The target is RlpA, a bacterial endolytic transglycosylase that cleaves the glycan strands of peptidoglycan. The site is formed by loops and adjoining strands, and it mixes aromatic side chains with several lysines and arginines.

Target sequence: MQAKAFAVAFAVCLSFAGGAQAESGIASVYGHRDGYAGKKTASGERMNPAALTAAHRTLPFGTHVRVTNRKNGRSVVVRISDRGPFIRGRVIDLSPAAARAIGVAGLAPVTLARN

Starting sequence of the 78-residue helical minibinder: NEADKIIEKGIKSLKKLDDKDENPQGVYRKMFASIPGAKNKKLVKKAVKFSKKRLKNIKDFGEEFLEFLDEVEEELKQ

This is the structural model for those sequences.
């Protein structure tokens, strides 16, 4: 009976190993009606609201992160292309396309996992 | 250190930006992400003061950065 639970828990623990890759907080959206579309990001690429990208304070540019909306369980994989957000409690700024993919209109609680 | 270099370059870039079509938000974001790792506190104080003057006139993203800079200033007082 417990052997199957151990196997699942072991697989889950491996998925969350290295706590720096698992993070929770508030996601916000940028690049929509705020004048940033088409402008250079911190990585030097231009902000494309239709791309699945995001801003994060410390993850290397080019890192792929799975963002899970905790309210509805939907996930999207984004590529880190920018720095920020710089508001306490916020952990990621999503492109409009990424936000739509997981049903985020403004602020939402999320978990981040390196993909 | 690399964080100090990024901050110094950011200040230089912002001084050269006039009323160009390039939005400075990416420069601020890159520079501010480096502040926690910076070792030159005098440079950080200069960057904070310089940035606050300029960000007060930027409506779209300035408020987020001004709130962050207030937190940095408070940390620097200790």
């Amino acid at each position: 009976m417990q052997a199957k639970a151990f196997a699942v828990a072991f697989a889950v623990c491996l998925s969350f190993a290295g706590g720096a890759q698992a993070e929770s907080g508030i996601a916000s959206v940028y690049g929509h009606r705020d004048g940033y579309a088409g402008k250079k990001t911190a990585s030097g690429e231009r902000m494309n609201p239709a791309a699945l990208t995001a801003a994060h304070r410390t993850l290397p540019f080019g890192t792929h992160v799975r963002v899970t909306n905790r309210k509805n369980g939907r996930s999207v994989v984004v590529r880190i292309s920018d720095r920020g957000p710089f508001i306490r409690g916020r952990v990621i700024d999503l492109s409009p396309a990424a936000a739509r993919a997981i049903g985020v209109a403004g602020l939402a609680p999320v978990t981040l996992a390196r993909n | 250190n690399e964080a100090d270099k990024i901050i110094e370059k950011g200040i230089k870039s912002l001084k050269k930006l006039d009323d160009k079509d390039e939005n400075p938000q990416g420069v601020y974001r890159k520079m501010f992400a480096s502040i926690p790792g910076a070792k030159n506190k005098k440079l950080v104080k200069k960057a904070v003061k310089f940035s606050k003057k300029r960000l007060k006139n930027i409506k779209d993203f300035g408020e987020e950065f001004l709130e962050f800079l207030d937190e940095v200033e408070e940390e620097l007082k200790q």

All structures and binding effects described here are computed predictions, and none is a measurement.

In the starting model, binder Phe32 on helix 2 and Phe65 and Phe68 on helix 4 gather around target Phe86. Binder Arg29 lies against the same ring, hydrogen-bonds to the backbone of target Arg83 and pairs with target Asp93. Binder Glu64 hydrogen-bonds to the backbone of target Phe86, and binder Glu71 forms a salt bridge with target Arg88. At the start of helix 2, binder Asn23 and Gln25 rest on target Lys39 and Tyr36, respectively. Each variant is compared with the parent sequence, meaning the best design up to that point.

The first variant has glutamate in place of Lys30, and the predicted effect is favorable for binding. The lysine, on helix 2, rests against target Ala42, whereas the glutamate only grazes target Ala42 and Arg83. No salt bridge forms, so the gain may come from having a negative charge instead of a positive one near that arginine. Glu30 is carried forward.

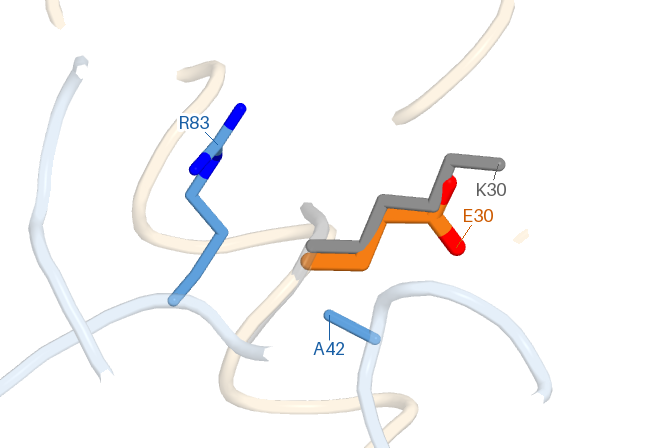
Glutamate in place of binder Lys30 near target Ala42 and Arg83, with the old side chain gray, the new one orange and target residues blue. Dashes in these pictures mark polar contacts in a single prediction; the discussion ignores those that don't recur across predictions.

The binder with aspartate in place of Glu22, lysine in place of Gln25, glutamine in place of Glu30 and leucine in place of Phe61 is predicted to underperform the parent sequence by a wide margin. Lys25 stays on target Tyr36 and adds a hydrogen bond to the backbone of target Asp34, while Gln30 settles against target Ala42. Neither Asp22 nor Leu61 holds a lasting contact. The shift toward positive charge may suit this basic site poorly, but no substitution is isolated.

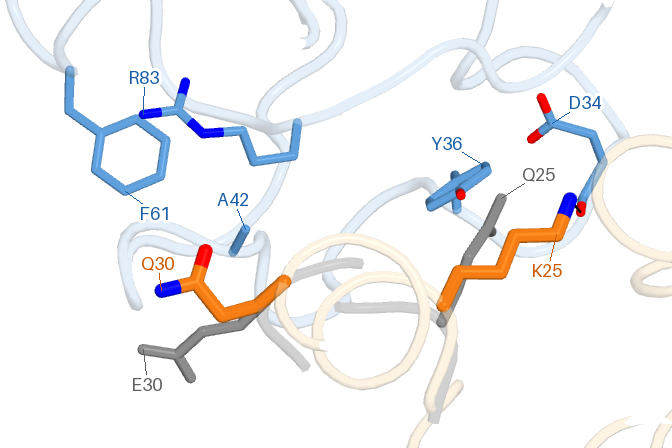
Lysine in place of binder Gln25 and glutamine in place of Glu30, with target Asp34, Tyr36, Ala42 and Arg83.

The predicted consequence of glutamine in place of Asn23 is greatly weakened binding. Asn23 hydrogen-bonds to the backbone of target Gly35 and lies against target Lys39, while the variant cannot be placed reliably on the target. Glutamine carries the same amide one methylene farther out, which may spoil that hydrogen bond in this sequence context.

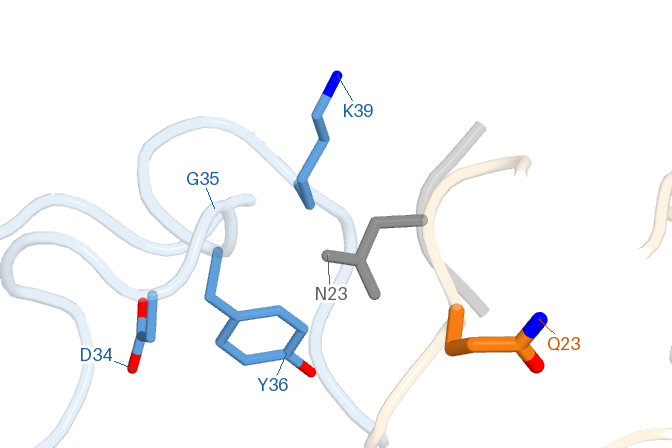
Glutamine in place of binder Asn23, overlaid on the parent pose, with target Asp34, Gly35, Tyr36 and Lys39.

As a result of leucine in place of Glu71, predicted affinity decreases sharply. The salt bridge from helix 4 to target Arg88 gives way to a glancing contact, as leucine has no charge to offer. Elsewhere, binder Arg29 gains a salt bridge with target Asp82 and binder Asp60 meets target Gly35, but these apparently cannot make up for the lost pair.

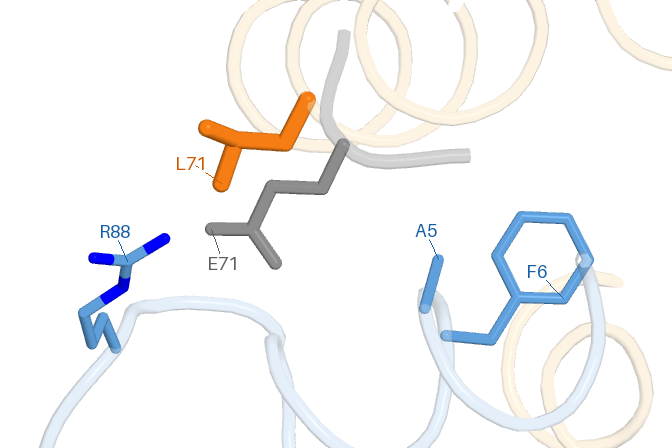
Leucine in place of binder Glu71, with target Ala5, Phe6 and Arg88.

If glutamine is put in place of Glu22, the binder is expected to bind far worse. Glu22, in the loop before helix 2, only brushes target Lys39, and the variant has no dependable binding mode. The two side chains are similar in size, which suggests that the negative charge matters near target Lys39, Lys40 and Arg46.

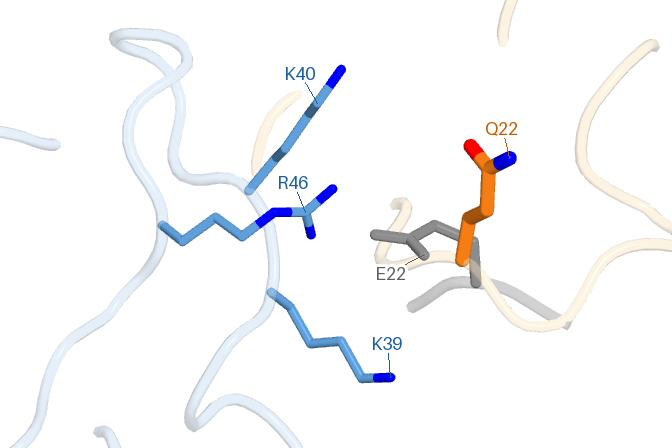
Glutamine in place of binder Glu22, overlaid on the parent pose, with target Lys39, Lys40 and Arg46.

Versus the parent sequence, a variant with serine in place of Arg29, phenylalanine in place of Ala33, tyrosine in place of Pro36 and phenylalanine in place of Glu67 is predicted to bind far worse. In the parent, Arg29 touches target Tyr30, Arg83 and Phe86, Ala33 fits against the latter two, and Pro36 meets target Phe6. Glu67 has no regular partner. The variant's placement is uncertain. Removing the arginine and enlarging the alanine could each disrupt the center of the interface.

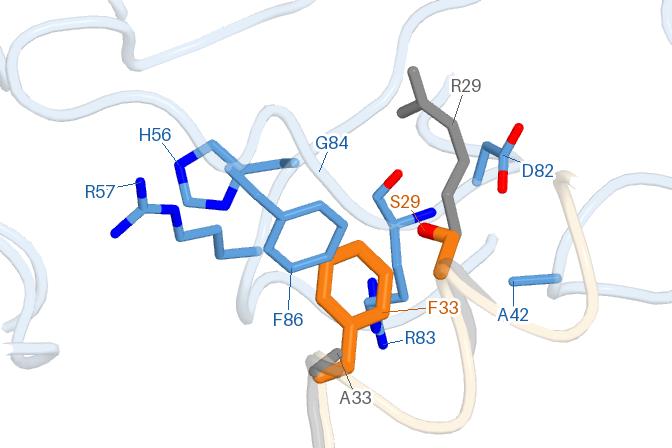
Serine in place of binder Arg29 and phenylalanine in place of Ala33, overlaid on the parent pose, with target Arg57, Asp82, Arg83 and Phe86.

For glycine in place of Asp18, aspartate in place of Glu22, glutamate in place of Gln25 and asparagine in place of Glu30, the computed effect is strongly unfavorable for binding. Asp22 gains a salt bridge with target Arg46, Glu25 remains on target Tyr36, and Asn30 lies against target Ala42. Loop position 18 stays out of steady contact. These contacts do not explain the loss, though a looser loop or the missing charge at position 30 might contribute.

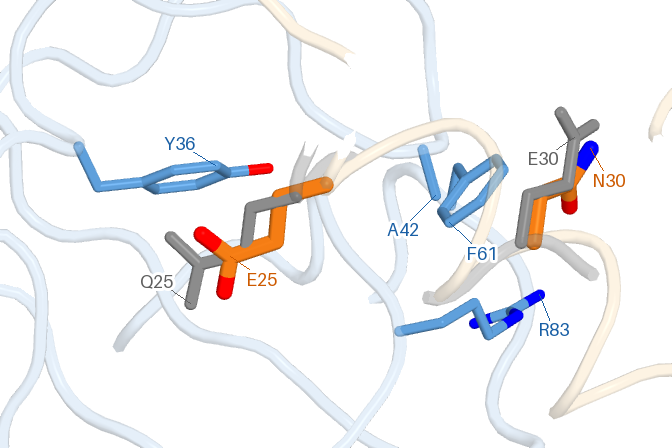
Glutamate in place of binder Gln25 and asparagine in place of Glu30, with target Tyr36, Ala42, Phe61 and Arg83.

The binder with glutamine in place of Glu67 is predicted to outbind the parent sequence. This helix 4 position goes from having no lasting contact to lightly touching target Ile87. Elsewhere, binder Gln25 gains a hydrogen bond to the backbone of target Lys40, and binder Arg29 pairs with target Asp82. A neutral amide may be easier than a carboxylate to accommodate beside the hydrophobic isoleucine. Gln67 joins Glu30 in the parent sequence.

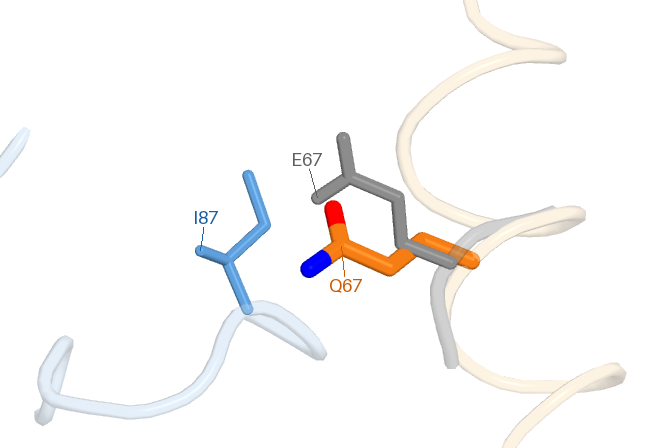
Glutamine in place of binder Glu67, with target Ile87.

The modelled consequence of glutamate in place of Asp60 is much weaker binding. In the current parent this loop aspartate sits against target Gly35, and the variant yields no trustworthy arrangement. Since the charge is unchanged, the likely difficulty is fitting a longer side chain so close to the target backbone.

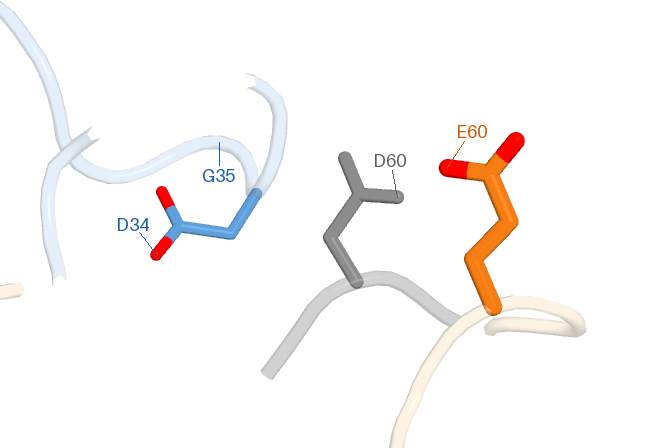
Glutamate in place of binder Asp60, overlaid on the parent pose, with target Asp34 and Gly35.

With aspartate in place of Glu22, glutamine in place of Asn23, valine in place of Pro24 and alanine in place of Ser34, predicted affinity increases. Asp22 keeps the salt bridge to target Arg46 that Glu22 makes in the current parent, and adds contact with target Lys39 and a backbone-to-backbone hydrogen bond with target Lys40. Position 23 moves from target Gly35 and Lys39 to Lys40, while positions 24 and 34 remain without steady partners. Binder Arg29 gains a salt bridge with target Asp93 but loses a hydrogen bond to target Tyr36, and binder Gln25 and Gly26 lose theirs to the target Lys40 backbone.

Gln23 was unfavorable alone, so its neighbors may reshape the start of helix 2 enough to accommodate it. No single substitution can be credited, and all four are carried forward.

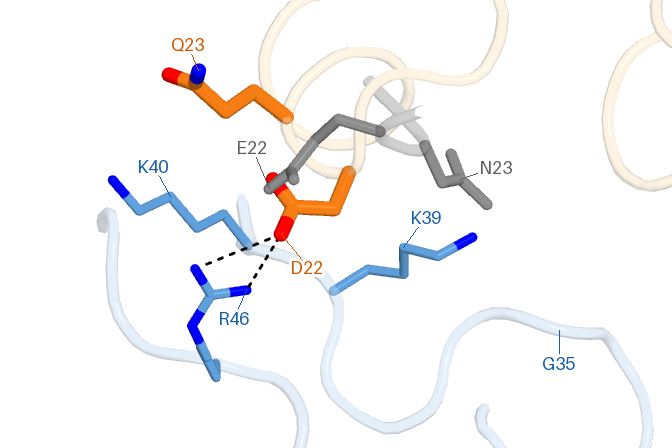
Aspartate in place of binder Glu22 and glutamine in place of Asn23, with target Gly35, Lys39, Lys40 and Arg46.

If the binder takes glutamate in place of Lys5, proline in place of Glu30, glycine in place of Ala33 and tyrosine in place of Ala34, it is expected to bind much worse. Of the original residues, only Ala33 is firmly in contact, against target Arg83 and Phe86. The variant has no well-defined position on the target. Proline and glycine both tend to destabilize helices, and one turn apart they may distort helix 2.

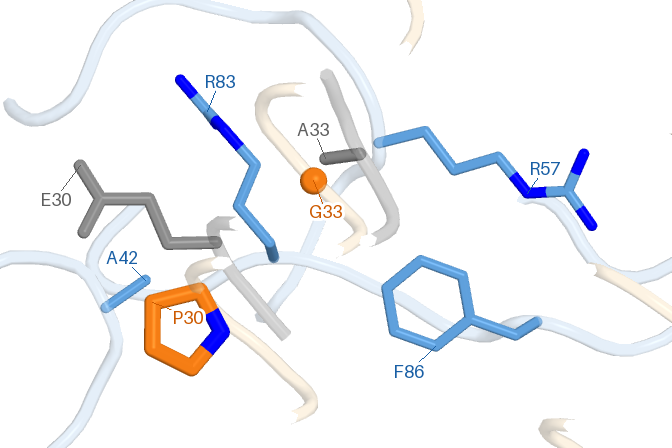
Glycine in place of binder Ala33 and proline in place of Glu30, with target Ala42, Arg57, Arg83 and Phe86.

Versus the parent sequence, the variant with glycine in place of Lys20 is predicted to bind far worse. Lys20 has no persistent target partner and the variant is not reliably placed, so contacts offer no explanation. Glycine may loosen the loop that presents binder Asp22.

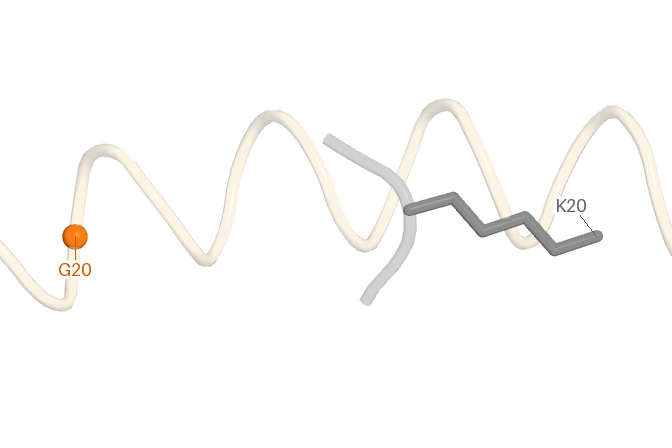
Glycine in place of binder Lys20, overlaid on the parent pose, with no target residue near enough to draw.

For phenylalanine in place of Ala33 alone, the predicted effect is strongly unfavorable for binding. The alanine methyl group tucks against target Arg83 and Phe86, and no convincing complex emerges with the larger residue. The space probably cannot hold an aromatic ring, however well phenylalanines suit nearby positions.

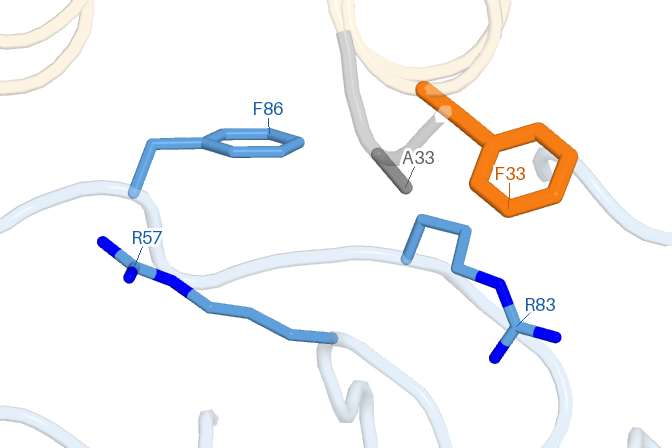
Phenylalanine in place of binder Ala33, with target Arg57, Arg83 and Phe86.

The binder with lysine in place of Glu8, asparagine in place of Gln23, glycine in place of Gln25 and leucine in place of Phe32 falls far short of the parent sequence in predicted binding. Glu8 on helix 1 has no stable contact, but Gln23, Gln25 and Phe32 lie against target Lys40, Tyr36 and Phe86, respectively. The variant's binding mode is unresolved. Shrinking three interface side chains at once plausibly removes too much packing.

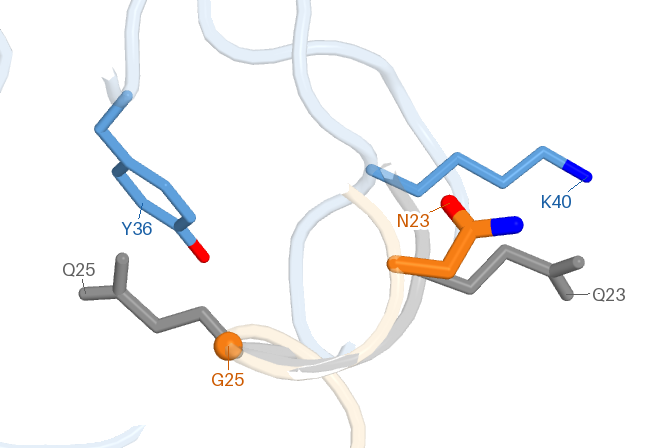
Asparagine in place of binder Gln23 and glycine in place of Gln25, overlaid on the parent pose, with target Tyr36 and Lys40.

The computed consequence of leucine in place of Glu2, glutamate in place of Asp22, asparagine in place of Gln23 and glutamine in place of Ala34 is greatly weakened binding. Glu22 keeps the bonds to target Lys40 and Arg46 but leans on Lys40 instead of Lys39. Asn23 stays on target Lys40, and positions 2 and 34 remain unengaged. The binder shifts, however: its Arg29 trades target Asp93 for Asp82, its Phe61 meets target Tyr36, and its Ala33 leaves target Phe86. Side-chain length at positions 22 and 23 may therefore influence how all of helix 2 sits.

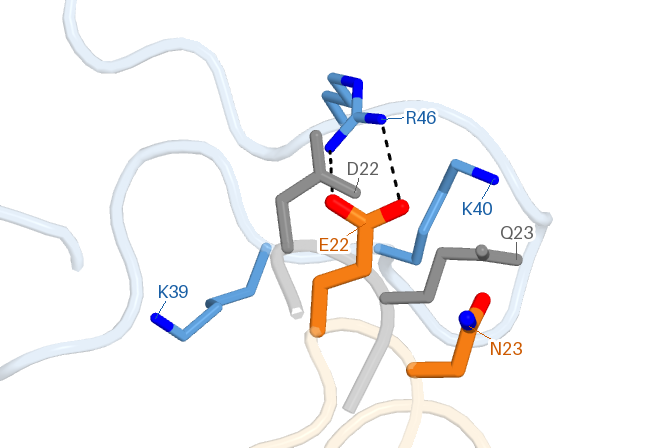
Glutamate in place of binder Asp22 and asparagine in place of Gln23, with target Lys39, Lys40 and Arg46.

As a result of methionine in place of Arg29, modelled affinity drops steeply. The arginine lies against target Tyr30, Arg83 and Phe86 while bonding to the Arg83 backbone and to target Asp93. The variant finds no reliable fit. Methionine is long and flexible but can replace neither polar interaction, which points to the guanidinium group as the important feature.

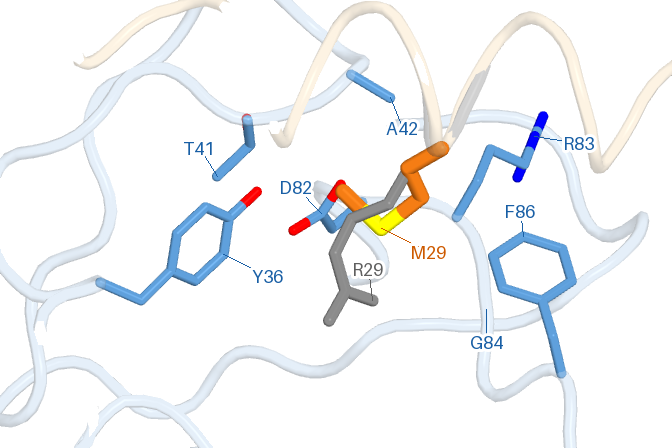
Methionine in place of binder Arg29, overlaid on the parent pose, with target Tyr36, Asp82, Arg83 and Phe86.

If the binder carries glutamate in place of Asp22, threonine in place of Gln25, tyrosine in place of Arg29 and asparagine in place of Glu30, it is expected to bind far worse. These substitutions alter the partners of target Arg46, Tyr36, Asp93 and Arg83, and the new contacts cannot be assigned with confidence. Given the methionine result, losing Arg29 may be enough, although the other three could contribute.

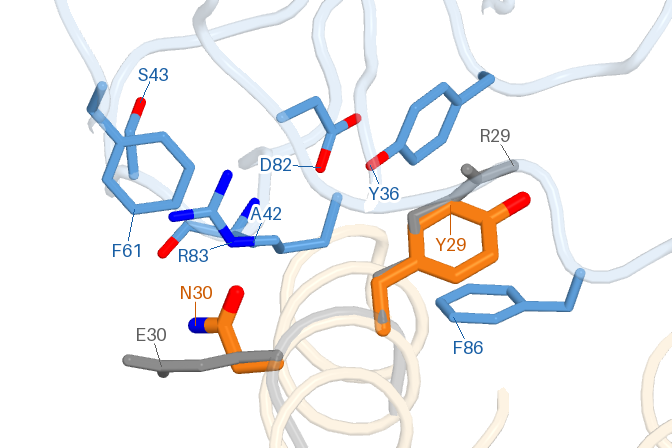
Tyrosine in place of binder Arg29 and asparagine in place of Glu30, overlaid on the parent pose, with target Tyr36, Ala42, Asp82, Arg83 and Phe86.

Versus the parent sequence, the variant with leucine in place of Glu30 is predicted to bind much worse. Glu30 only skims target Ala42 and Arg83, yet the leucine variant has no credible docked position. As with the original lysine and the combined variants at this position, the result is consistent with a preference for negative charge near target Arg83.

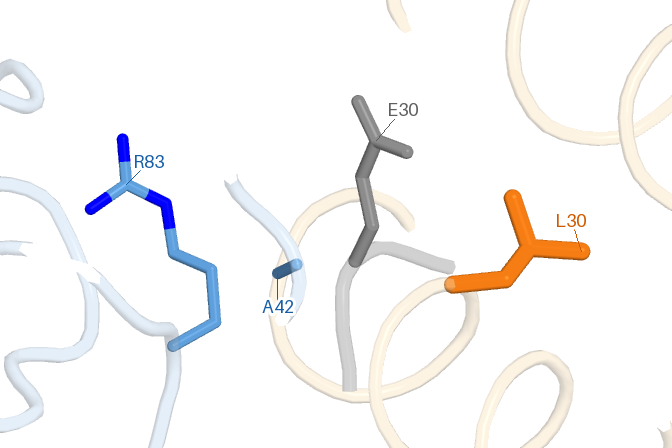
Leucine in place of binder Glu30, overlaid on the parent pose, with target Ala42 and Arg83.

The best design overall differs from the start by Asp22, Gln23, Val24, Glu30, Ala34 and Gln67. It is predicted to bind far better than the starting design, and its interface is modelled with confidence.

Final sequence: NEADKIIEKGIKSLKKLDDKDDQVQGVYREMFAAIPGAKNKKLVKKAVKFSKKRLKNIKDFGEEFLQFLDEVEEELKQ

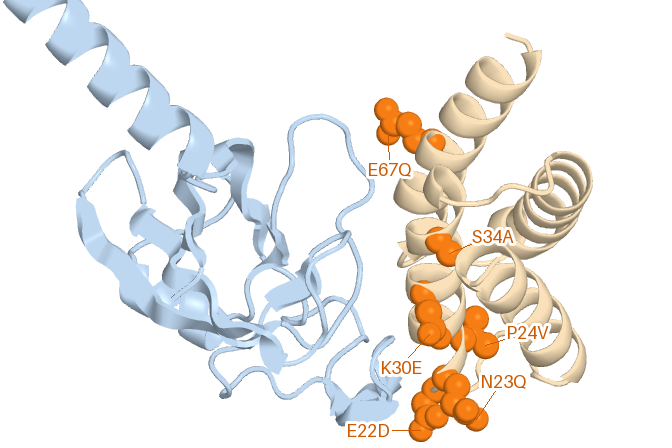
The whole final complex, with the target pale blue, the binder pale orange and side chains that differ from the start as orange spheres.

The predictions favor a binder that surrounds target Phe86 with hydrophobic side chains and meets the nearby basic residues with acidic ones. Binder Phe32, Phe65 and Phe68 supply the aromatic packing, Gln25 covers target Tyr36, and Glu64 bonds to the target Phe86 backbone, though none of these is tested alone. Single substitutions support arginine at binder position 29, to reach target Asp93 and the Arg83 backbone, and a small residue at 33. They also support glutamate at 71 for target Arg88, glutamate at 30 near target Arg83, and the shorter aspartate at 60. Acid is not preferred everywhere, since neutral glutamine does better at 67, beside target Ile87. Along target Lys39, Lys40 and Arg46, the favored arrangement is binder Asp22 with Gln23, introduced together with Val24 and Ala34.

The predictions disfavor replacing binder Arg29, adding bulk at 33, and removing the negative charge at 22, 30 or 71. They also argue against glycine at loop position 20 and, less directly, against glycine or proline within the contacting stretch of helix 2.